Side-chain replacements in a nanobody against a DUF2188 domain-containing protein

The target, a DUF2188 domain-containing protein from Bacteroidota, had this sequence: MWTPTHFPAAMRSLNPSIRAKAIEIANSLLEQGQTDKQRVVMLSVEEARRWARLRKVESVNVPTYA

The starting binder was this nanobody: QVKLEESGGGLVQAGGSLRLSCAASERVGRVYNMAWFRQAPGAEREFVAVIFWATGLAYYADSVKGRFTISRDNAKVTVYLQMNNLKREDTAVYFCAVEVAIPGGPPRASELYWGQGTQVTVSS

Here is the predicted structure of the unmutated complex.
Amino acid sequence: MWTPTHFPAAMRSLNPSIRAKAIEIANSLLEQGQTDKQRVVMLSVEEARRWARLRKVESVNVPTYA
Amino acid sequence: QVKLEESGGGLVQAGGSLRLSCAASERVGRVYNMAWFRQAPGAEREFVAVIFWATGLAYYADSVKGRFTISRDNAKVTVYLQMNNLKREDTAVYFCAVEVAIPGGPPRASELYWGQGTQVTVSS
């Protein structure tokens, strides 16, 4: 299990809020039985970054029509 | 070019339930996630929920945690939003979105496509 003070090097460049989400995601995957740690880290960082971008969409002008 | 078809909106009493659906009407590339957003009159569009395709994990806005459940169809590009214990403040147009990889593009590059929205109105 990773923590705010002990996490993979790949998460070092993330800002603190995105890194916290990445740690949460990684620990969830490990708890579900995922054993490929390189894949866990890759997915966790990718999904945390996408999660953060989705939250920012609420502050951007979005068309009312498709 | 991705087209999203939303359904399931309508008028419902406070405390009631609705189930929204959203499906891609055309073949899409690699899907990273699908999400629901909502926009009340005079407000900014706000994030409601997301489900990620690679992990199956779901995340929610604090205002809907414990009441809304996002899920997906594993065989299709389709997402659902089960909305329980609806409140007047849930009244909004609900938009589906899909984030897909750009074919032949850089790693992690993506595009976000939006549906037209479906109205949910919660009466007292």

Residues are numbered sequentially along each chain, without an antibody numbering scheme. All structures and effects described here were computed, and none was confirmed by experiment.

The site was a largely helical surface of the target, running from K21, I25 and L29 across E47, R50, W51 and L54 to V57 in a loop. The binder's CDR2 lay against the I25, E47 and W51 region, CDR1 and CDR3 converged on target R50, and framework side chains helped cover target L54 and V57. Each trial was built on, and compared with, the best design so far, called the template.

The first trial combined L57->M/L112->E. Binder L57, in CDR2, only grazed target I25, S28, L29 and Q32, while L112, in CDR3, rested on target L54. Swapped into the template, the pair impaired predicted binding. The methionine settled against target I25, S28 and L29, but the glutamate left L54 and merely brushed R53. The lost hydrophobic contact may have outweighed any gain in CDR2, though this trial could not separate them.

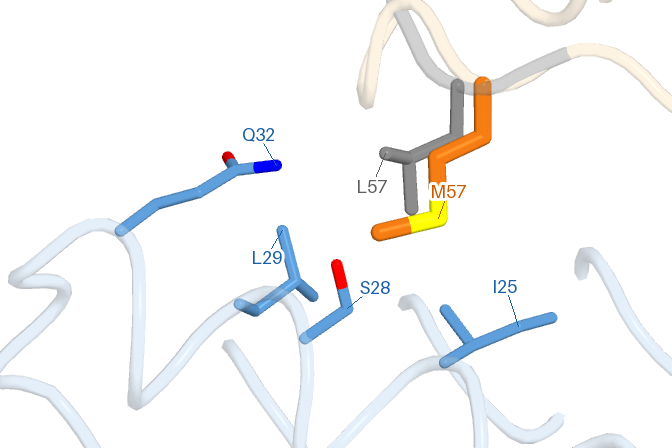
L57->M beside target I25, S28, L29 and Q32, with the old side chain in gray, the new one in orange and target residues in blue. Only one of the repeated predictions is pictured each time, with dashes for its possible hydrogen bonds; the text goes by what most predictions agree on, which may be fewer bonds.

The second trial made L112->E alone, again replacing the leucine on target L54. What followed was weaker computed binding. The glutamate found no lasting partner on the target. This replacement was therefore enough to do harm, probably because a carboxylate prefers water to the surface of a leucine.

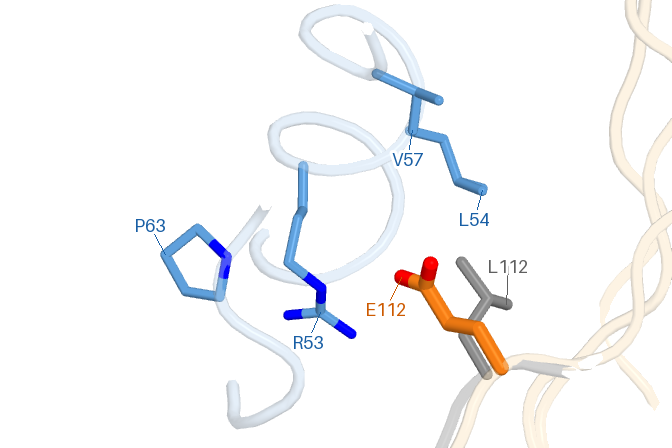
L112->E with target R53, L54, V57 and P63.

The third trial examined F52->H/Y59->M, both in CDR2. Binder F52 lay against target E47, R50 and W51, and Y59 against K21, I25 and W51. Predicted binding was greatly diminished, and the nanobody could no longer be placed reliably. Both residues flanking target W51 had changed at once. A smaller, more polar ring at 52 was a plausible cause, but the methionine could not be excluded.

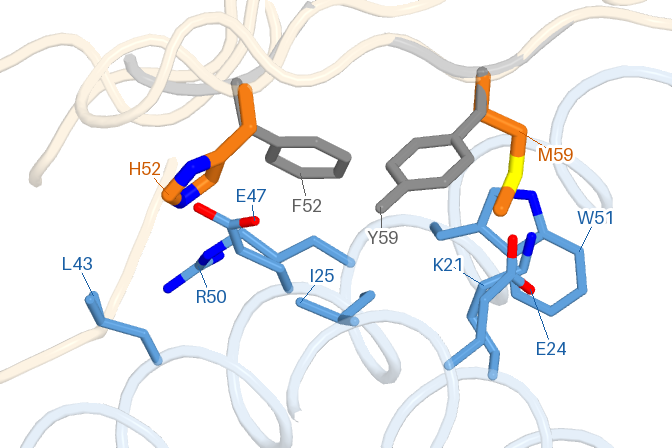
F52->H/Y59->M, laid onto the template's pose, with target K21, E24, I25, L43, E47, R50 and W51.

In the fourth trial, V50->I enlarged a CDR2 residue that touched target L54. The change reduced modelled binding. The isoleucine still reached L54, but the nanobody shifted, taking binder F37 off target V57 and binder F52 off target R50. The space apparently had little room for an extra carbon.

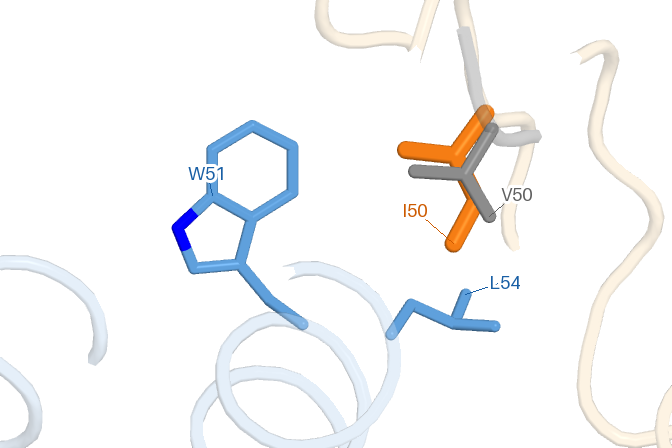
V50->I with target W51 and L54.

The fifth trial changed the binder by Y32->F/Y59->R. Y32, in CDR1, leaned on target R50, and Y59 covered target K21, I25 and W51. The result was a fall in predicted binding. The phenylalanine kept the R50 contact, whereas the arginine gave up the tyrosine's packing, formed a salt bridge with target E24 and sat near the positive K21. Binder F37 also gained target E58, and F52 lost R50. Charge on a mostly nonpolar patch seemed the likelier problem, although neither replacement was tested alone.

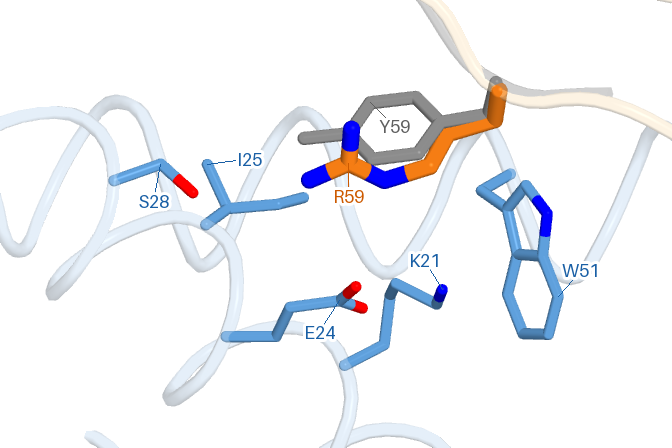
Y59->R with target K21, E24, I25, S28 and W51.

The sixth trial examined T55->R in CDR2, where the threonine nestled among target L29, L43 and E47 and hydrogen-bonded to E47. Computed binding dropped sharply, leaving no dependable model of the complex. An arginine might in principle pair with E47, but it was probably too long for a niche that a threonine filled with a methyl and a hydroxyl.

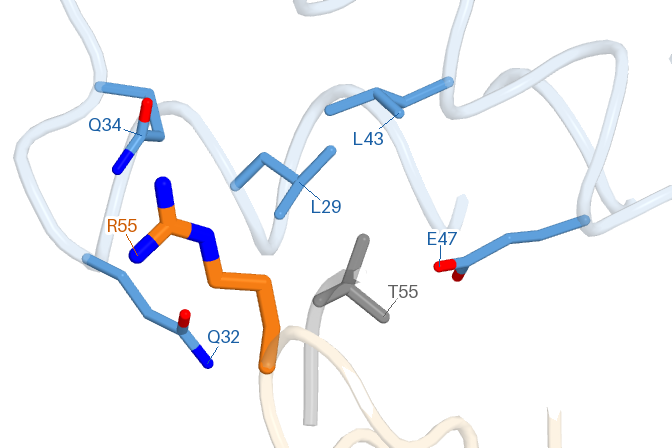
T55->R with target L29, Q32, Q34, L43 and E47.

The seventh trial paired F52->Y/S110->N. Binder F52 contacted target E47, R50 and W51, and S110, in CDR3, hydrogen-bonded to R50. Together the replacements severely impaired predicted binding, and the docking became uncertain. Each added only a little polar bulk, which suggested that at least one of the two positions was tightly enclosed.

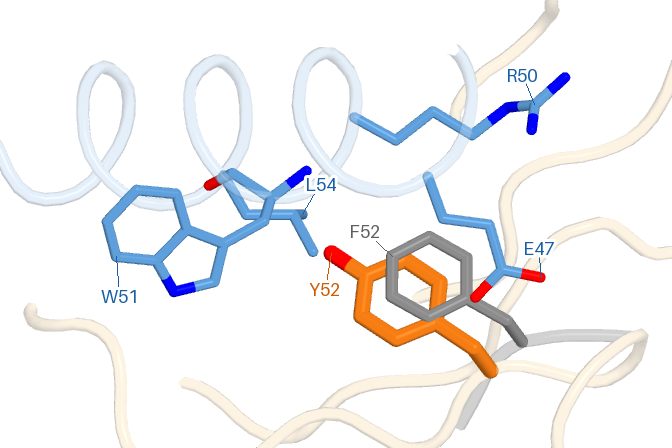
F52->Y with target E47, R50, W51 and L54.

The eighth trial made A101->P/R108->G in CDR3. Binder A101 had no persistent target contact, and R108 hydrogen-bonded to target R50 through its backbone. There was essentially no net effect on modelled binding, and the template was kept. The proline likewise stayed clear of the target, and the glycine preserved the hydrogen bond, as one would expect of a bond that needs no side chain.

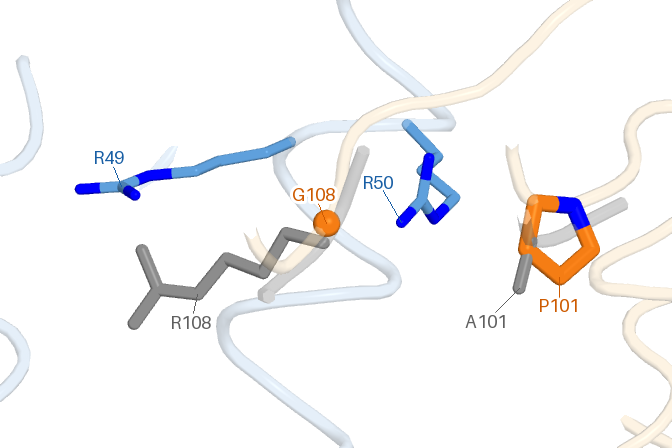
A101->P/R108->G with target R49 and R50.

The ninth trial examined Y32->D/L57->T, replacing the binder's ring on target R50 and its loosely fitted leucine near target I25 and L29. Predicted binding was much diminished, and no convincing arrangement of the two proteins emerged. Both positions lost nonpolar surface, but without reliable contacts the cause remained open.

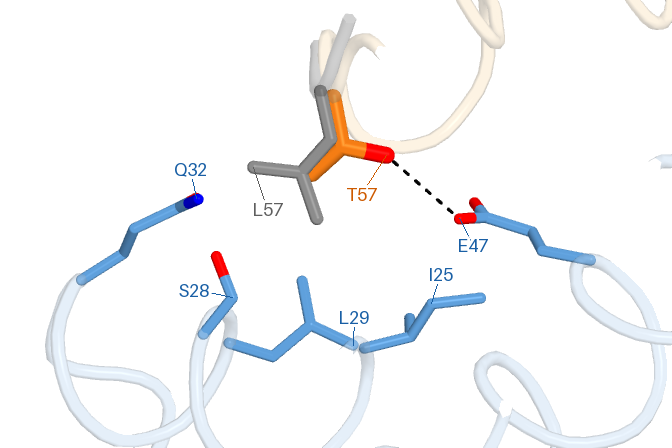
L57->T with target I25, S28, L29, Q32 and E47.

The tenth trial introduced N33->T/I102->L. Binder N33, in CDR1, skimmed target R50 and L54, while I102, in CDR3, made no regular contact. The pair weakened computed binding. The threonine pressed against R50, binder F52 lost its contact with that arginine, and the leucine stayed off the target. A branched residue at 33 may have disturbed the fit around R50, though an indirect effect from 102 was also possible.

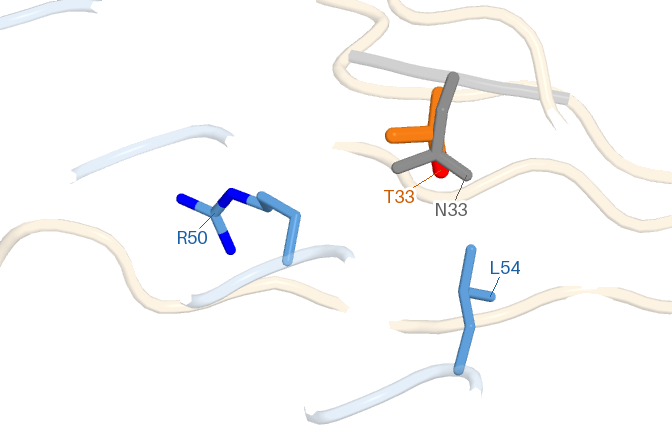
N33->T with target R50 and L54.

The eleventh trial made N33->S alone, shortening the same binder residue at the edge of target R50 and L54. Predicted binding again declined. The serine retained only a faint contact with L54. Such slight contacts did not explain the loss well, and the asparagine may instead have supported neighboring binder residues.

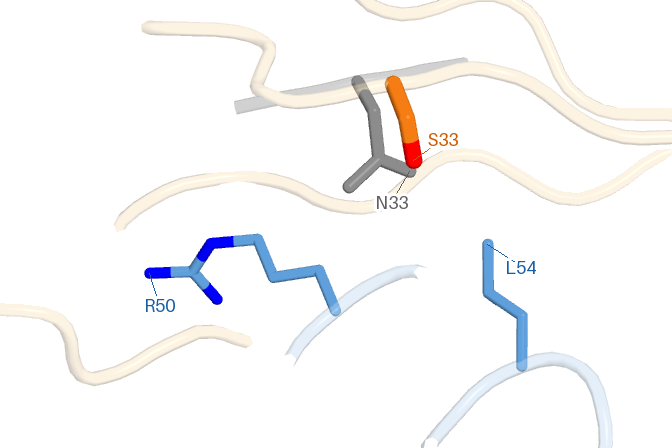
N33->S with target R50 and L54.

The twelfth trial examined Y32->D/L112->R, at the binder residues lying on target R50 and L54, respectively. Modelled binding was greatly reduced. The aspartate stayed against R50 and formed a salt bridge with it, while the arginine only brushed target L54, V60 and N61. The new ion pair evidently could not make up for the rest. Arginine at 112, like glutamate before it, covered L54 poorly, but losing the ring at 32 may also have been costly.

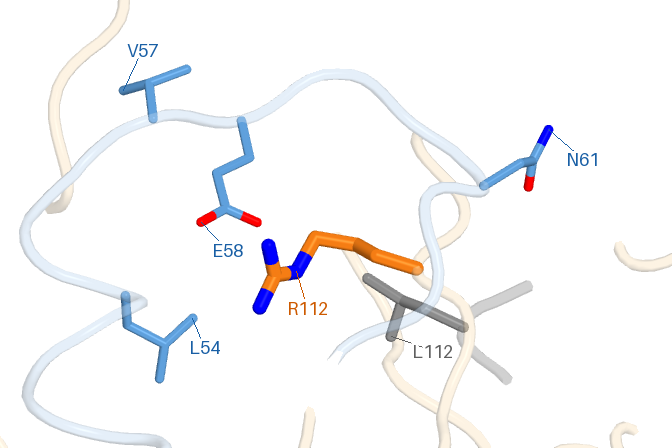
L112->R with target L54, V57, E58 and N61.

The thirteenth trial brought L57->I/Y59->L into CDR2. Binder L57 lightly touched target I25, S28, L29 and Q32, and Y59 lay over K21, I25 and W51. The pair boosted predicted binding and became the new template. The isoleucine fitted against target I25 and L29, and the leucine kept all the tyrosine's partners. Compact aliphatic side chains seemed to suit this nonpolar stretch, although the credit could not be divided. Binder F52 lost target R50 here too, so that contact was apparently dispensable.

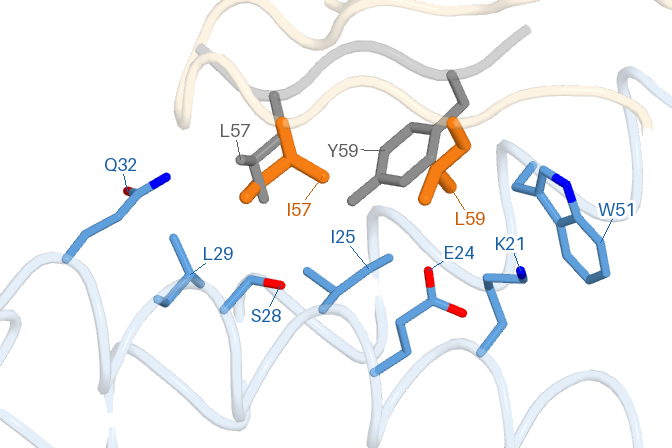
L57->I/Y59->L with target K21, E24, I25, S28, L29, Q32 and W51.

The fourteenth trial changed the new template by F52->I, replacing a ring that now touched target E47 and W51. A large loss of computed binding followed. The isoleucine contacted target I25 and E47 but not W51, and the nanobody moved. Binder T55 lost target L43 and its hydrogen bond to E47, and binder F47 came off target L54. A new backbone hydrogen bond from T55 to target Q32, and contacts from binder I57 to S28 and Q32, did not compensate. Hydrophobicity alone seemed insufficient at 52, where the flat phenyl ring probably held CDR2 in register.

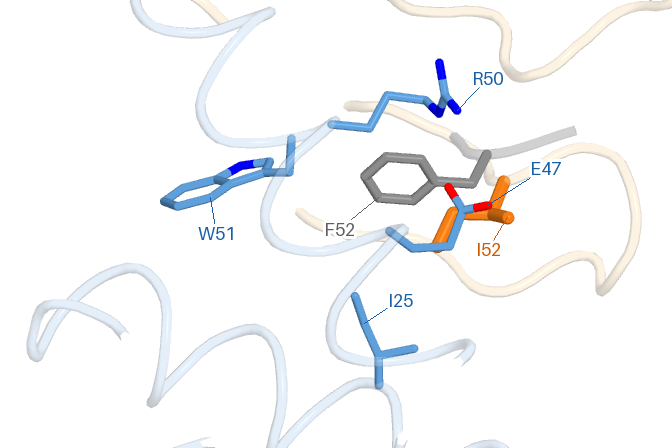
F52->I with target I25, E47, R50 and W51.

The fifteenth trial examined S110->R, at the binder serine hydrogen-bonded to target R50. Predicted binding was diminished. The arginine formed a salt bridge with target E46 but lay against the like-charged R50. Binder F52 regained R50, while R108 lost its backbone hydrogen bond and L112 lost target L54. The long, positive side chain had probably pried CDR3 out of position.

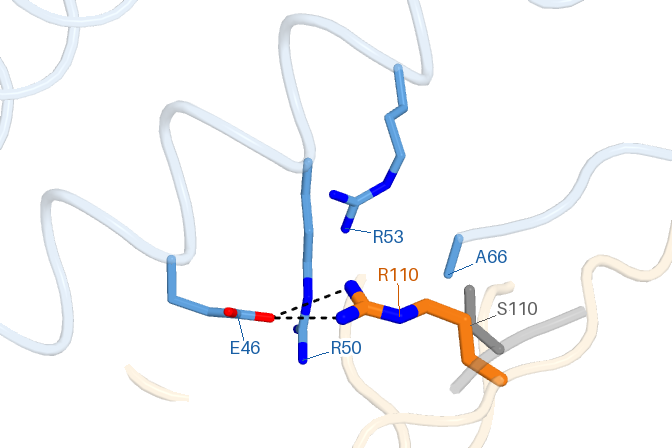
S110->R with target E46, R50, R53 and A66.

The sixteenth trial introduced I57->T, where the binder's isoleucine met target I25 and L29. The replacement left modelled binding about the same, and the isoleucine stayed in the template. The threonine kept I25 and exchanged L29 for a hydrogen bond to target E47, apparently an even trade, while binder F52 touched R50 again. This tolerance cast suspicion on Y32->D in the ninth trial, though the template had been different then.

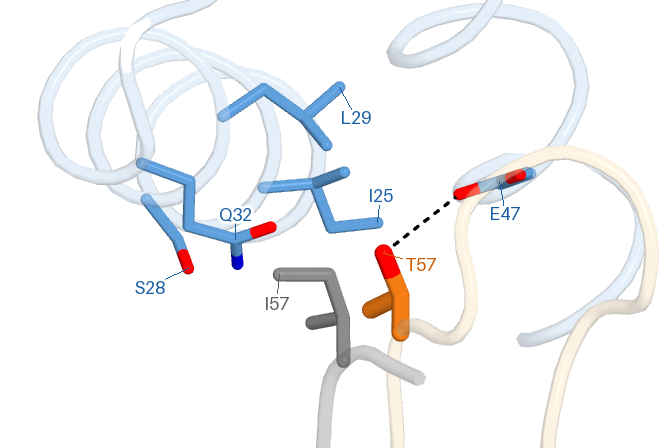
I57->T with target I25, S28, L29, Q32 and E47.

The seventeenth trial combined I57->D/R108->F. Binder I57 sat on target I25 and L29, and R108 used its backbone to bond to target R50. What followed was a steep fall in predicted binding, with no trustworthy placement of the nanobody. An aspartate would face nonpolar residues near the negative target E47, making it the natural suspect. Still, tolerance of glycine at 108 did not guarantee room for phenylalanine.

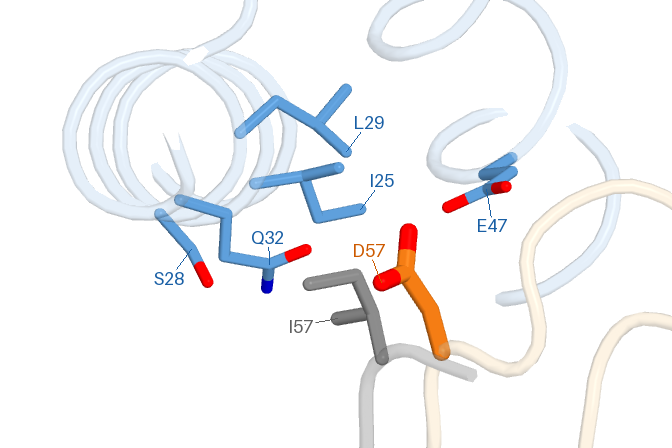
I57->D with target I25, S28, L29, Q32 and E47.

The eighteenth trial examined L59->V, at the binder leucine touching target K21, I25 and W51. Predicted binding was enhanced, and this design became the template. The valine kept K21 and W51 while giving up I25, so its own contacts did not explain the gain. A shorter side chain may have let the neighboring surfaces settle closer together.

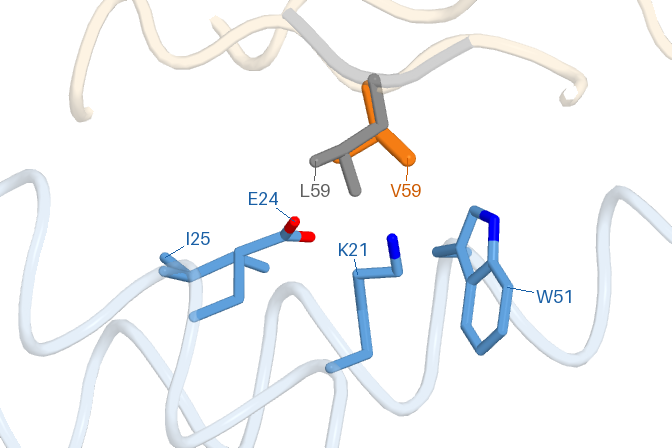
L59->V with target K21, E24, I25 and W51.

That design was the best overall. It differed from the start by L57->I/Y59->V, had a confidently modelled interface and was predicted to bind far better. Its framework F47 lay against target W51, L54 and R55, and its L112 reached both target L54 and V57, although binder E44 sat near the like-charged target E58. Its sequence was: QVKLEESGGGLVQAGGSLRLSCAASERVGRVYNMAWFRQAPGAEREFVAVIFWATGIAVYADSVKGRFTISRDNAKVTVYLQMNNLKREDTAVYFCAVEVAIPGGPPRASELYWGQGTQVTVSS

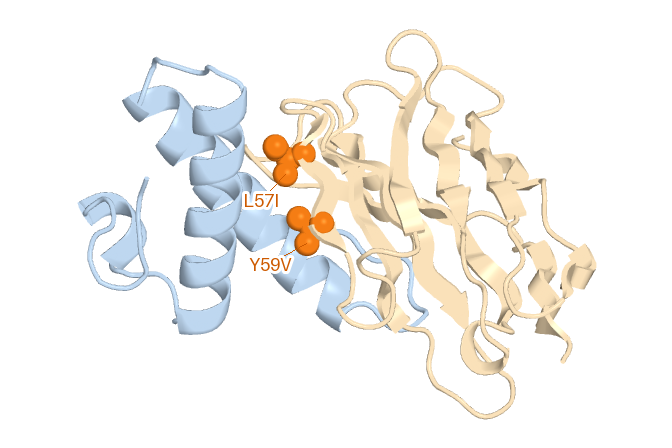
The whole final complex, with the target in pale blue, the binder in pale orange and the side chains that differ from the start as orange spheres.

For this target, the predictions favored close-fitting nonpolar coverage of the helical surface. In the binder's CDR2 that meant phenylalanine at 52 against target E47 and W51, threonine at 55 bonded to E47, and valine rather than isoleucine at 50. Position 57 did well with the branched isoleucine or threonine near target I25, and position 59 did best with a small valine against K21 and W51. Binder L112 covered target L54 and V57 together with framework F37, F47 and W114, which were never varied.

Around target R50, the predictions favored keeping binder Y32, N33 and the small S110, alongside the untested salt bridge from E99 and the backbone hydrogen bond from position 108. They disfavored extra bulk at binder positions 50, 55 and 110, loss of the ring at 52, and charge in place of hydrophobic contact, most clearly at 112. Every variant that gained a salt bridge had weaker predicted binding, so a nearby charge on the target was a poor reason to give up a side chain that already fitted.